The target is a DUF3969 family protein from Bacilli, a family whose name marks it as a domain of unknown function. The binder is a minibinder of 82 residues. Both the structures and the effects described here are computed from modelled interfaces; none has been measured in an experiment.

Target sequence: MNNKQSLEKIILIKILGIVNALEENLITIEEAEKILFSPYTIELLKTKKVSNEVLDILILGTELEDVLSLIPDKLNDSLSEIKQLSFQLLKQKNKYEIDDKVLR

Starting design: SEEERRERFEEGEEEYEEQKEKLKKKIKEVKRKLRRIEEEGGEGGSSEEEERLEEILDNLYEQLMELLRQRREFLREFMESQ

Computed backbone of the complex, before any changes:
């Protein structure tokens, strides 16, 4: 079983859920930062050997508050980029099973 | 050394925050001027001054997007030096 690939698949699914919730105004960017889009989370996932491609998406997530507060017209572009990169990586991982006990 | 690496990271993040705050202040001021012109311009507004301020704002947005791009590269390089 490939725990790294399973973890990355779970992270990508969480990213998509958070982005969708942000688009629907169901959560705030501050909440998204507490869930996943923070430098703390990036460092933690790096110690778990998560790939740089996934970490790059999280870096984009950490910019969302700055985009909203300073260039709100670009927020949807930022969310779309995060979403498309996540789709691309998930397509590469469709062979791996998910066994996520971390949320229990 | 790991200490030197952490120090470089902290310095880079501090410079990013400083540059971000400078841009934030400039953007807020230009937006404030634009809003004031729109409120006063209902009867015959100065489209020339409004156009100049909009051009300045576009340039500030481009500066911010470049700052974000530079920070992404900084973070990527920091992570790859592991």
């Amino acid at each position: 079983m490939n725990n790294k690939q399973s973890l990355e698949k779970i992270i990508l699914i969480k990213i998509l859920g958070i982005v969708n919730a942000l688009e629907e105004n169901l959560i705030t960017i501050e909440e998204a930062e507490k869930i996943l889009f923070s430098p703390y989370t990036i460092e933690l996932l790096k110690t778990k050997k998560v790939s740089n491609e996934v970490l790059d998406i999280l870096i984009l997530g950490t910019e969302l508050e700055d985009v909203l507060s300073l260039i709100p017209d670009k927020l949807n572009d930022s969310l779309s980029e995060i979403k498309q990169l996540s789709f691309q990586l998930l397509k590469q991982k469709n062979k791996y099973e998910i066994d996520d006990k971390v949320l229990r | 050394s790991e200490e030197e690496r952490r120090e470089r990271f902290e310095e880079g993040e501090e410079e990013y925050e400083e540059q971000k705050e400078k841009l934030k202040k400039k953007i807020k001021e230009v937006k404030r001027k634009l809003r004031r012109i729109e409120e006063e311009g209902g009867e015959g507004g100065s489209s020339e001054e409004e156009e100049r301020l909009e051009e300045i704002l576009d340039n500030l947005y481009e500066q911010l997007m470049e700052l974000l791009r530079q920070r992404r590269e900084f973070l990527r390089e920091f992570m790859e030096s592991q």

The starting design meets the target with two helices. On helix 1, the binder's Tyr16 hydrogen-bonds to the target's Asp66, Lys20 forms a salt bridge with Asp66 and packs against Leu70, and Lys24 also lies against Leu70. Arg5 is less comfortably placed, close to the like-charged Lys46 of the target.

Helix 2 supplies most of the nonpolar contact. Tyr61, Leu64 and Met65 cover the target's Ile71, with Leu64 reaching Leu70 as well. Further along, Leu68 and Arg72 pack on Glu63, and Arg72 also pairs with its charge and touches Leu60. Leu75 rests on Ile59, Arg76 forms a salt bridge with Asp56, and Met79 packs on Leu55 and Ile59 while its backbone hydrogen-bonds to Lys46. Gln82, in the loop at the end, packs on Lys46. The target surface is thus a mixed one: greasy patches of isoleucine and leucine, edged by the acids Glu43, Asp56, Glu63 and Asp66.

### Mutant 1: Y61W/M79E

Two substitutions on helix 2 come together. Tyr61 packs on the target's Ile71, and Y61W exchanges one aromatic ring for a larger one. Met79 packs on Leu55 and Ile59, and M79E puts a negative charge in its place.

The mutant is predicted to be deleterious, and the best design so far stays as it was. The model no longer settles on a reliable placement, so the new contacts cannot be read. A charged group among nonpolar residues is a plausible cause, but the two substitutions are not separated.

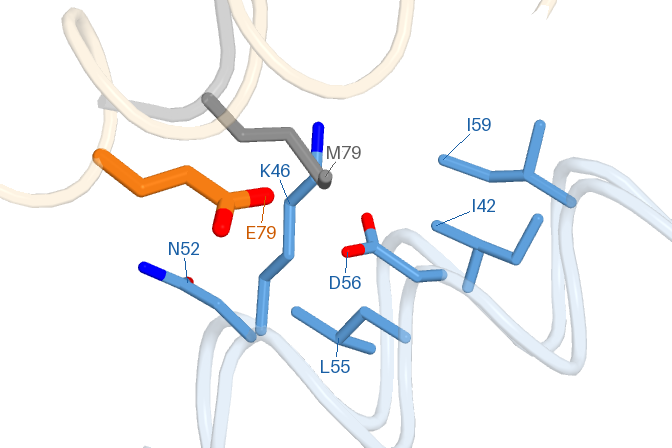
Close-up of M79E, with the old side chain in gray, the new one in orange and the target's Ile42, Lys46, Asn52, Leu55, Asp56 and Ile59 in blue. The close-ups each come from a single predicted structure, whose polar contacts are dashed; some don't hold up in repeat predictions, and the text doesn't count them.

### Mutant 2: K24Y

Lys24 lies on helix 1, where its side chain packs on the target's Leu70. K24Y replaces a long, charged chain with an aromatic ring that is largely nonpolar.

The substitution is predicted to be neutral, and it is not carried forward. Tyr24 still packs on Leu70, while Met65, on the other helix, loses its contact with Ile71. Either side chain can apparently cover Leu70, which may be why so little changes.

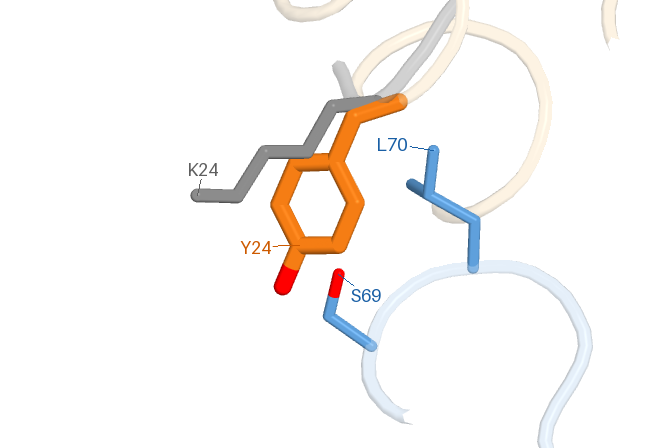
Close-up of K24Y beside the target's Ser69 and Leu70.

### Mutant 3: K20E

Lys20, one turn before Lys24 on helix 1, does two jobs: it forms a salt bridge with the target's Asp66 and packs on Leu70. K20E reverses its charge.

The modelled interface deteriorates, and Lys20 is kept. No dependable pose remains from which to read what Glu20 touches. The likely reason is electrostatic: a glutamate here would face an aspartate, turning attraction into repulsion.

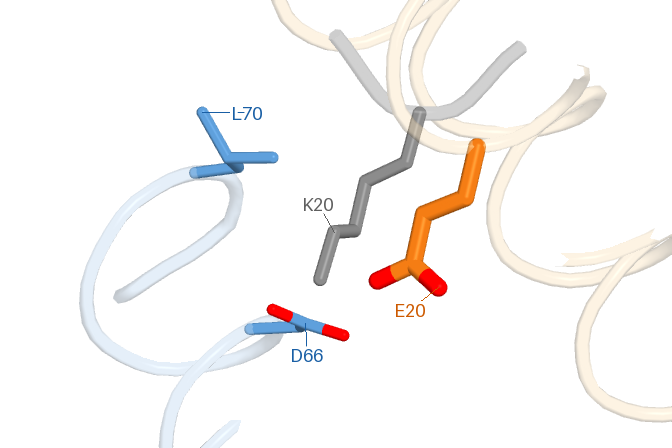
Close-up of K20E beside the target's Asp66 and Leu70.

### Mutant 4: K20Y

The same lysine is now replaced by tyrosine. K20Y removes the positive charge that pairs with Asp66 but offers a ring that could, in principle, still cover Leu70.

This too is a poorer predicted binder than the best design so far, which remains unchanged. Again the modelled complex is too uncertain for its contacts to be trusted. Taken with K20E, the result suggests that avoiding a negative charge is not enough at this position; the positive charge itself seems to matter.

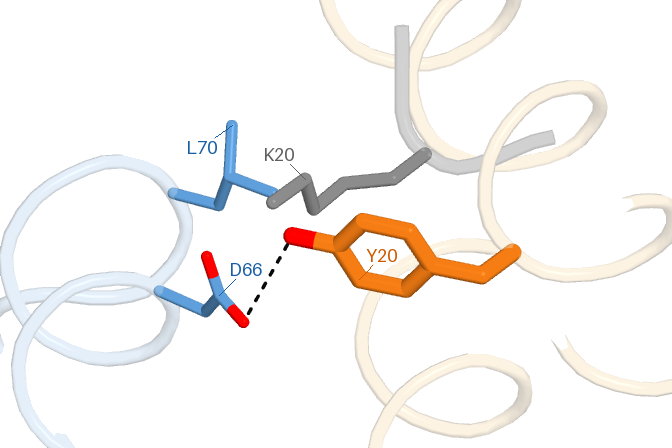
Close-up of K20Y beside the target's Asp66 and Leu70.

### Mutant 5: L64F/E80A

Both substitutions fall on helix 2. Leu64 packs on the target's Leu70 and Ile71, and L64F gives it a larger, aromatic side chain. Glu80 makes only slight contact with Asn52, and E80A trims it to a methyl group.

The pair is predicted to be strongly beneficial and becomes the best design so far. Phe64 keeps Leu70 and Ile71 and adds Asp66 and Val67, while Ala80 has no lasting contact with the target. On helix 1, Lys24 gains a hydrogen bond to Ser69, though Glu17 now sits near the like-charged Asp66. The broader nonpolar contact of Phe64 probably contributes, but E80A is never tested alone, so the gain belongs to the pair.

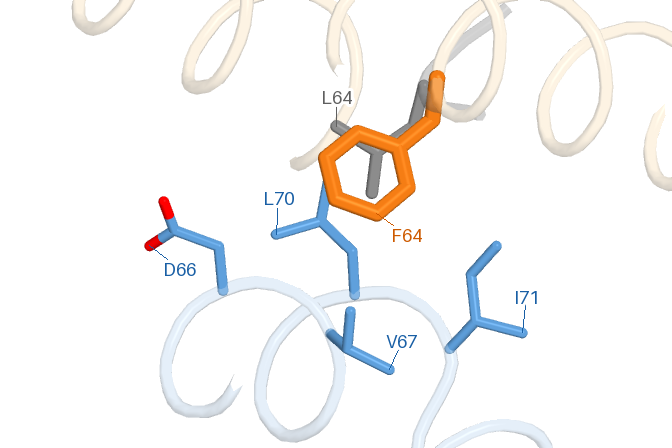
Close-up of L64F beside the target's Asp66, Val67, Leu70 and Ile71.

### Mutant 6: M79L

In the new best design, Met79 packs on the target's Ile42 and Glu43. M79L swaps one nonpolar side chain for another that is more compact and branched.

The substitution is predicted to be helpful, a plain gain though smaller than the previous one, and it is carried forward. Leu79 touches the same two residues. Around it, Arg6 gains a salt bridge with Glu43 and Phe78 begins to pack on that same acid. Since the direct contacts of residue 79 do not change, the improvement may come from these neighbours.

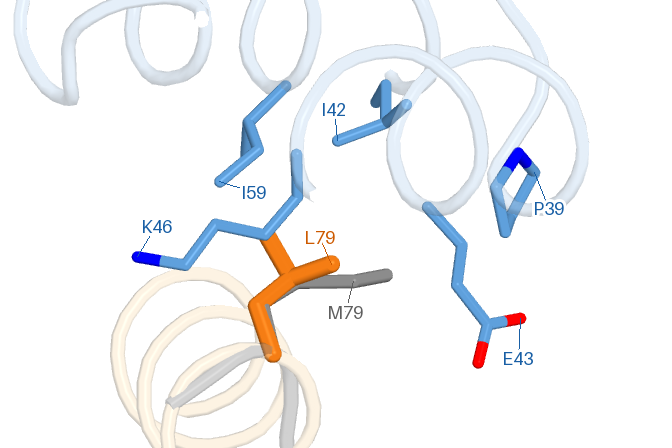
Close-up of M79L beside the target's Pro39, Ile42, Glu43, Lys46 and Ile59.

### Mutant 7: E2V/F64D

Glu2, near the start of helix 1, sits close to the target's Glu43, an unfavourable pairing of like charges that E2V removes. Phe64 packs on Asp66, Val67, Leu70 and Ile71, and F64D replaces its ring with a small acid.

The double mutant is predicted to be severely damaging, and neither substitution is kept. Val2 finds no stable partner. Asp64 still touches Leu70 and Ile71 but loses Asp66 and Val67. Arg6 loses its salt bridge with Glu43, Lys24 its hydrogen bond to Ser69 and Ile27 its packing on Leu70; Met65 regains Ile71. A negative charge suits neither the nonpolar patch nor nearby Asp66, which makes F64D the likelier culprit, though the pair is not separated.

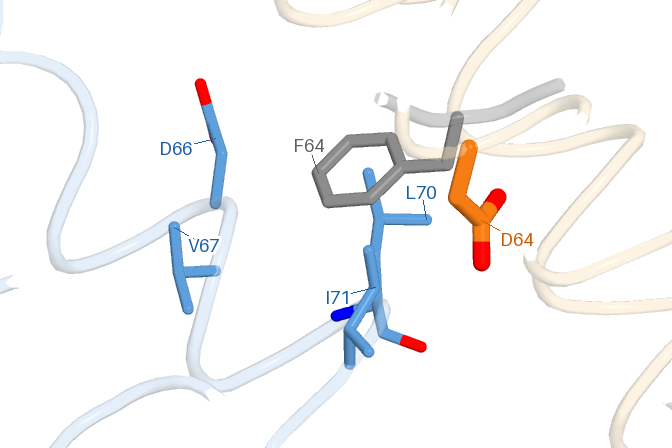
Close-up of F64D beside the target's Asp66, Val67, Leu70 and Ile71.

### Mutant 8: E29A

Glu29 lies towards the end of helix 1 and has no stable contact with the target. E29A removes its charge and most of its side chain.

The substitution is predicted to be harmless, and the best design so far is retained. Ala29 makes no stable contact either, so the absence of any clear effect is what one would expect.

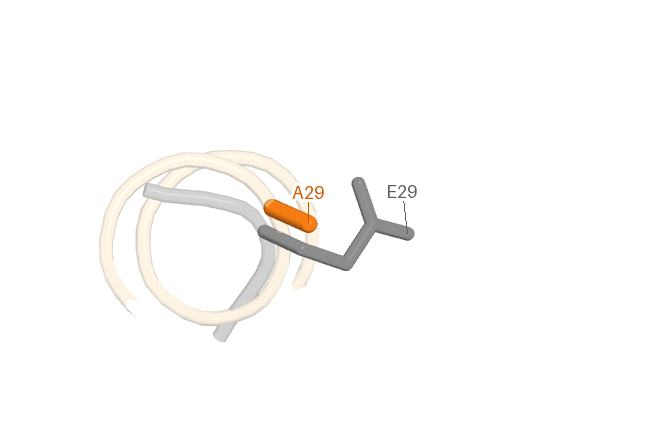
Close-up of E29A, with no target residue near enough to be drawn.

### Mutant 9: F64L/R76K

F64L restores the leucine of the starting design at position 64, where Phe64 packs on Asp66, Val67, Leu70 and Ile71. R76K keeps the positive charge of Arg76, which forms a salt bridge with the target's Asp56, but changes the group that carries it.

The modelled interface deteriorates greatly, and both original residues stay. Leu64 reaches only Leu70 and Ile71, and Lys76 makes no more than slight contact with Asp56 and Ile59. Tyr16 stops packing on Asp66, and Lys24 loses its hydrogen bond to Ser69. The smaller side chain at 64 and the weakened charge pair at 76 could each contribute; this mutant cannot apportion the loss.

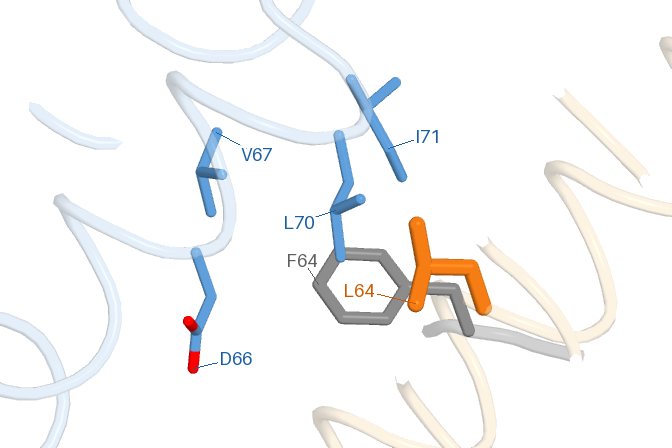
Close-up of F64L beside the target's Asp66, Val67, Leu70 and Ile71.

### Mutant 10: F78N/L79D

Phe78 packs on the target's Glu43, and its neighbour Leu79 on Ile42 and Glu43. F78N makes the first side chain polar; L79D makes the second acidic.

Together they are predicted to be highly deleterious, and the best design so far stands. Neither new residue holds a stable contact, and the whole binder shifts on the target. Phe9 now packs on Tyr40 and Glu43 and Glu13 on Pro39, but Arg5 and Arg6 both lose their salt bridges with Glu43. Two nonpolar anchors have gone at once, and an aspartate near Glu43 would add repulsion, so the displacement is understandable.

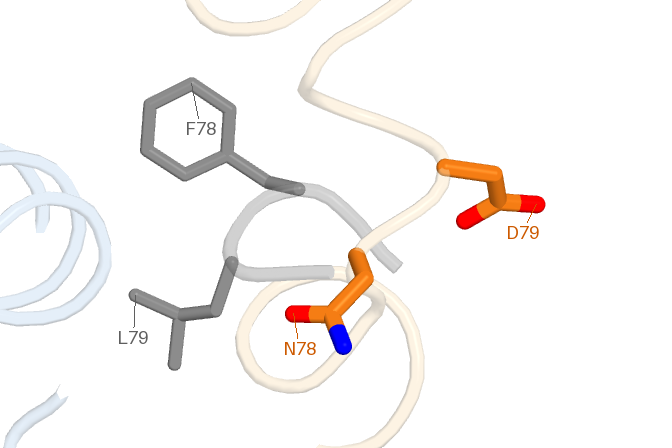
Close-up of L79D and F78N, with the old binder laid onto the new pose and no target residue near enough to be drawn.

### Mutant 11: F9Y/R76Q

Phe9, on helix 1, packs on the target's Pro39, and F9Y adds a hydroxyl group to its ring. Arg76 forms its salt bridge with Asp56, and R76Q exchanges the charge for a neutral, polar amide.

The mutant is predicted to be tolerated, with no clear change, so neither substitution is adopted. Tyr9 contacts Pro39 only lightly, and Arg5 loses its salt bridge with Glu43. Gln76, however, hydrogen-bonds to Asp56, which may make up for part of the lost charge pairing.

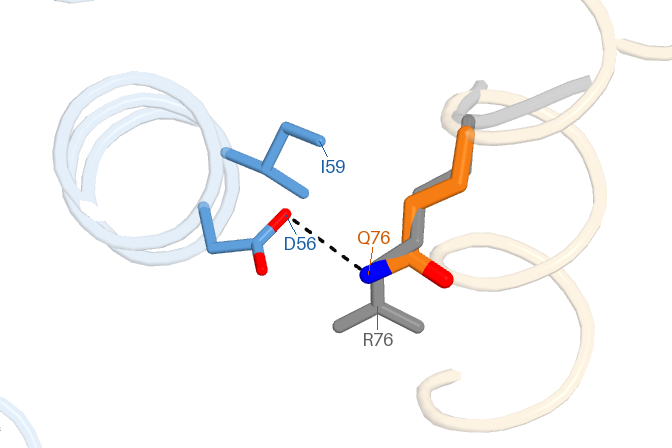
Close-up of R76Q beside the target's Asp56 and Ile59.

### Mutant 12: R6M/L75M

Arg6 forms a salt bridge with the target's Glu43, which R6M gives up for a nonpolar chain. On helix 2, Leu75 packs on Ile59, and L75M offers a longer, more flexible nonpolar side chain.

The outcome is predicted to be neutral, and the best design so far is unchanged. Met6 has no stable contact, whereas Met75 keeps Ile59 and adds Pro39. The new packing may offset the lost salt bridge, or neither may count for much.

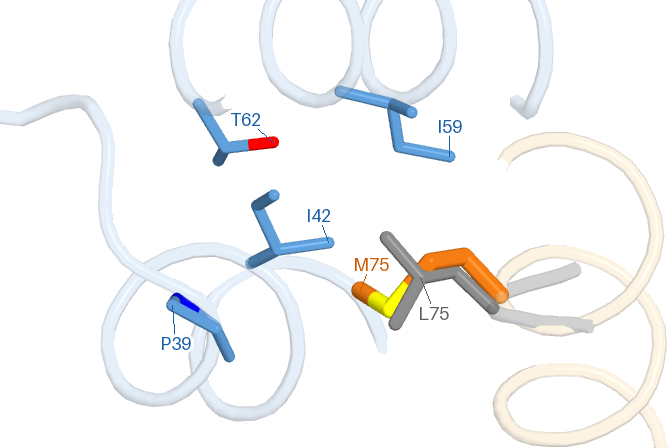
Close-up of L75M beside the target's Pro39, Ile42, Ile59 and Thr62.

### Mutant 13: K24Y

K24Y returns, now in the improved design. Here Lys24 does more than it did at the start: besides packing on Leu70, it hydrogen-bonds to Ser69.

Once more the substitution is predicted to be neutral, and the lysine stays. Tyr24 packs on Leu70 but does not keep the hydrogen bond. That bond therefore appears to add little, while contact with Leu70 is common to every version tried.

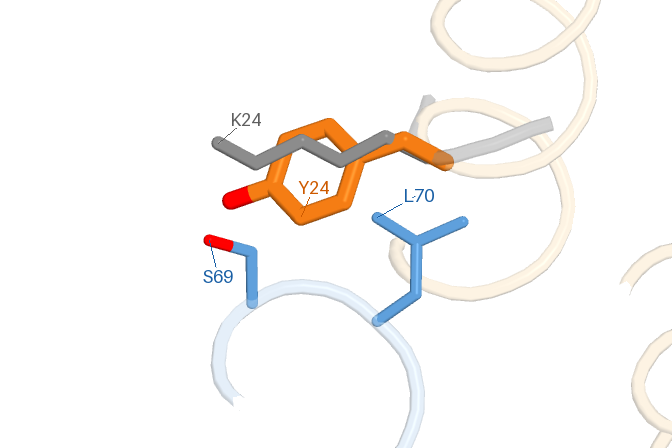
Close-up of K24Y in the improved design, beside the target's Ser69 and Leu70.

### Mutant 14: L68V/L79W

Leu68 packs on the target's Glu63, and L68V shortens it slightly. Leu79 packs on Ile42 and Glu43, and L79W inserts a much bulkier aromatic side chain.

This is a far poorer predicted binder, and both leucines remain. Val68 still packs on Glu63. Trp79 touches more residues than Leu79 did, namely Ile42, Lys46, Asn52 and Ile59, yet Arg6 loses its salt bridge with Glu43 and Lys24 its hydrogen bond to Ser69. The tryptophan may be too large to fit without disturbing its surroundings, though L68V could share the blame.

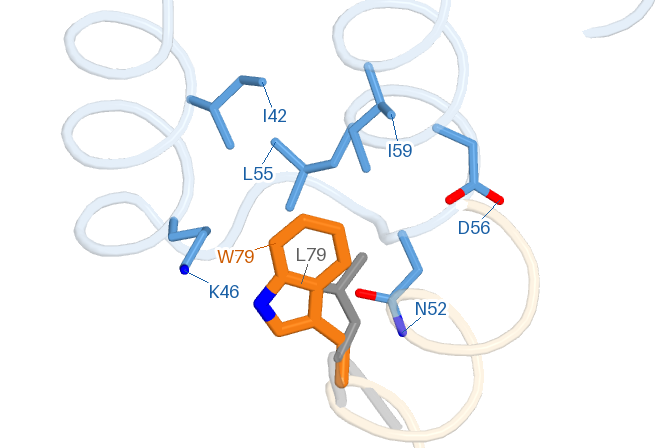
Close-up of L79W, with the old binder laid onto the new pose, beside the target's Ile42, Lys46, Asn52, Leu55, Asp56 and Ile59.

### Mutant 15: R72H

Arg72, in the middle of helix 2, packs on the target's Ile59, Leu60 and Glu63 and forms a salt bridge with Glu63. R72H puts a shorter, usually uncharged side chain in its place.

The substitution is predicted to be harmful, and arginine is retained. His72 hydrogen-bonds to Asp56 and Glu63 and still packs on Ile59 and Leu60, so contact is not lacking. What disappears is the salt bridge, and a full positive charge probably suits this acidic spot better.

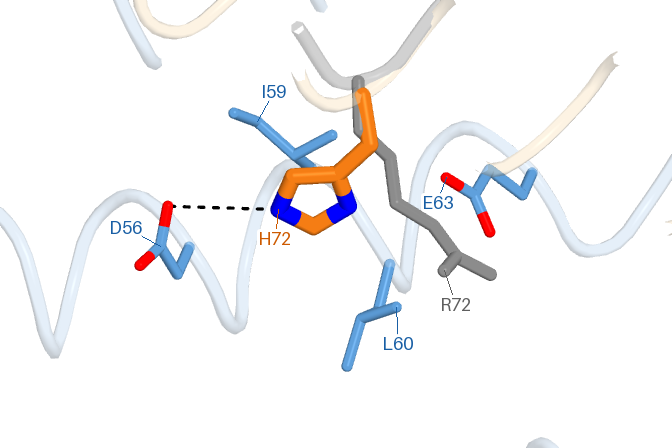
Close-up of R72H beside the target's Asp56, Ile59, Leu60 and Glu63.

### Mutant 16: E7R

Glu7, on helix 1, has no stable contact with the target. E7R reverses its charge and lengthens the side chain.

No clear change is predicted, and the best design so far is kept. Arg7 finds no steady partner either, which fits the neutral result.

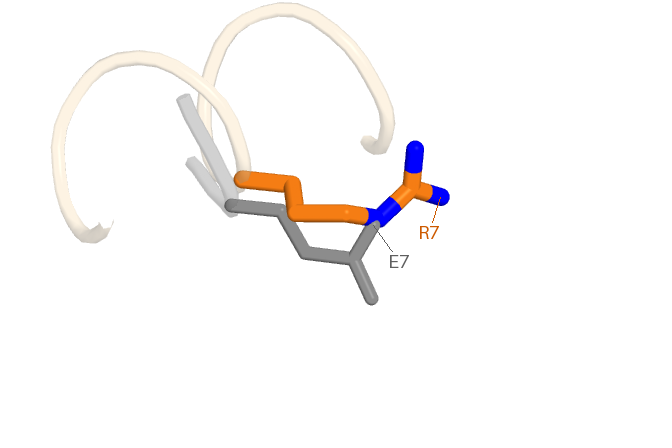
Close-up of E7R, with no target residue near enough to be drawn.

### The final design

The overall best is the starting design carrying L64F, E80A and M79L. It is a far better predicted binder than the start, with a confidently modelled interface.

Final design: SEEERRERFEEGEEEYEEQKEKLKKKIKEVKRKLRRIEEEGGEGGSSEEEERLEEILDNLYEQFMELLRQRREFLREFLASQ

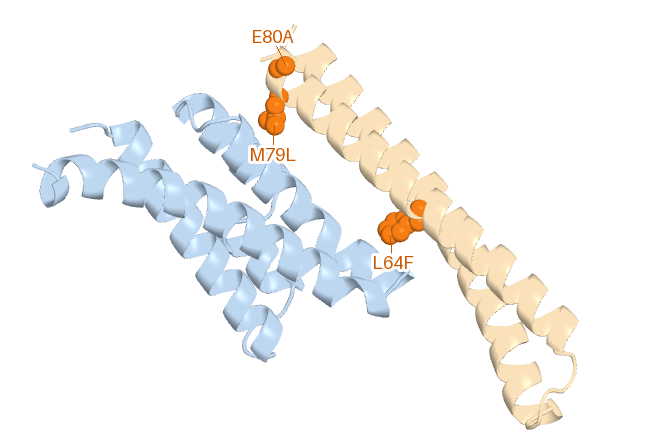
The whole final complex, with the target in pale blue, the binder in pale orange and the side chains that differ from the start as orange spheres.

### What this target wants from a binder

The predictions favor a nonpolar core on helix 2, framed by positive charges. Position 64 should carry a large aromatic side chain over Val67, Leu70 and Ile71: phenylalanine arrives with a large gain, and both leucine and aspartate accompany large losses, although always alongside a second substitution. Position 79 favors a compact nonpolar residue near Ile42 and Glu43. Leucine improves on methionine in a clean test, while the acids and tryptophan appear only in failing pairs.

Opposite the target's acids, the binder needs well-placed positive charge. Lysine at 20, facing Asp66, outperforms both glutamate and tyrosine, and arginine at 72, facing Glu63, outperforms histidine. Position 76 is less settled: glutamine is tolerated beside F9Y, whereas lysine appears in a mutant that fails badly beside F64L.

Other positions leave more freedom. Lysine and tyrosine serve equally at 24, and residues 7 and 29, which do not touch the target, accept the changes tried. The things to avoid are negative charge near Asp66 or Glu43, and bulk at position 79 that may disturb the contacts around it. Counting contacts is not enough: the tryptophan at 79 and the histidine at 72 both make plenty, and both mutants are predicted to be worse.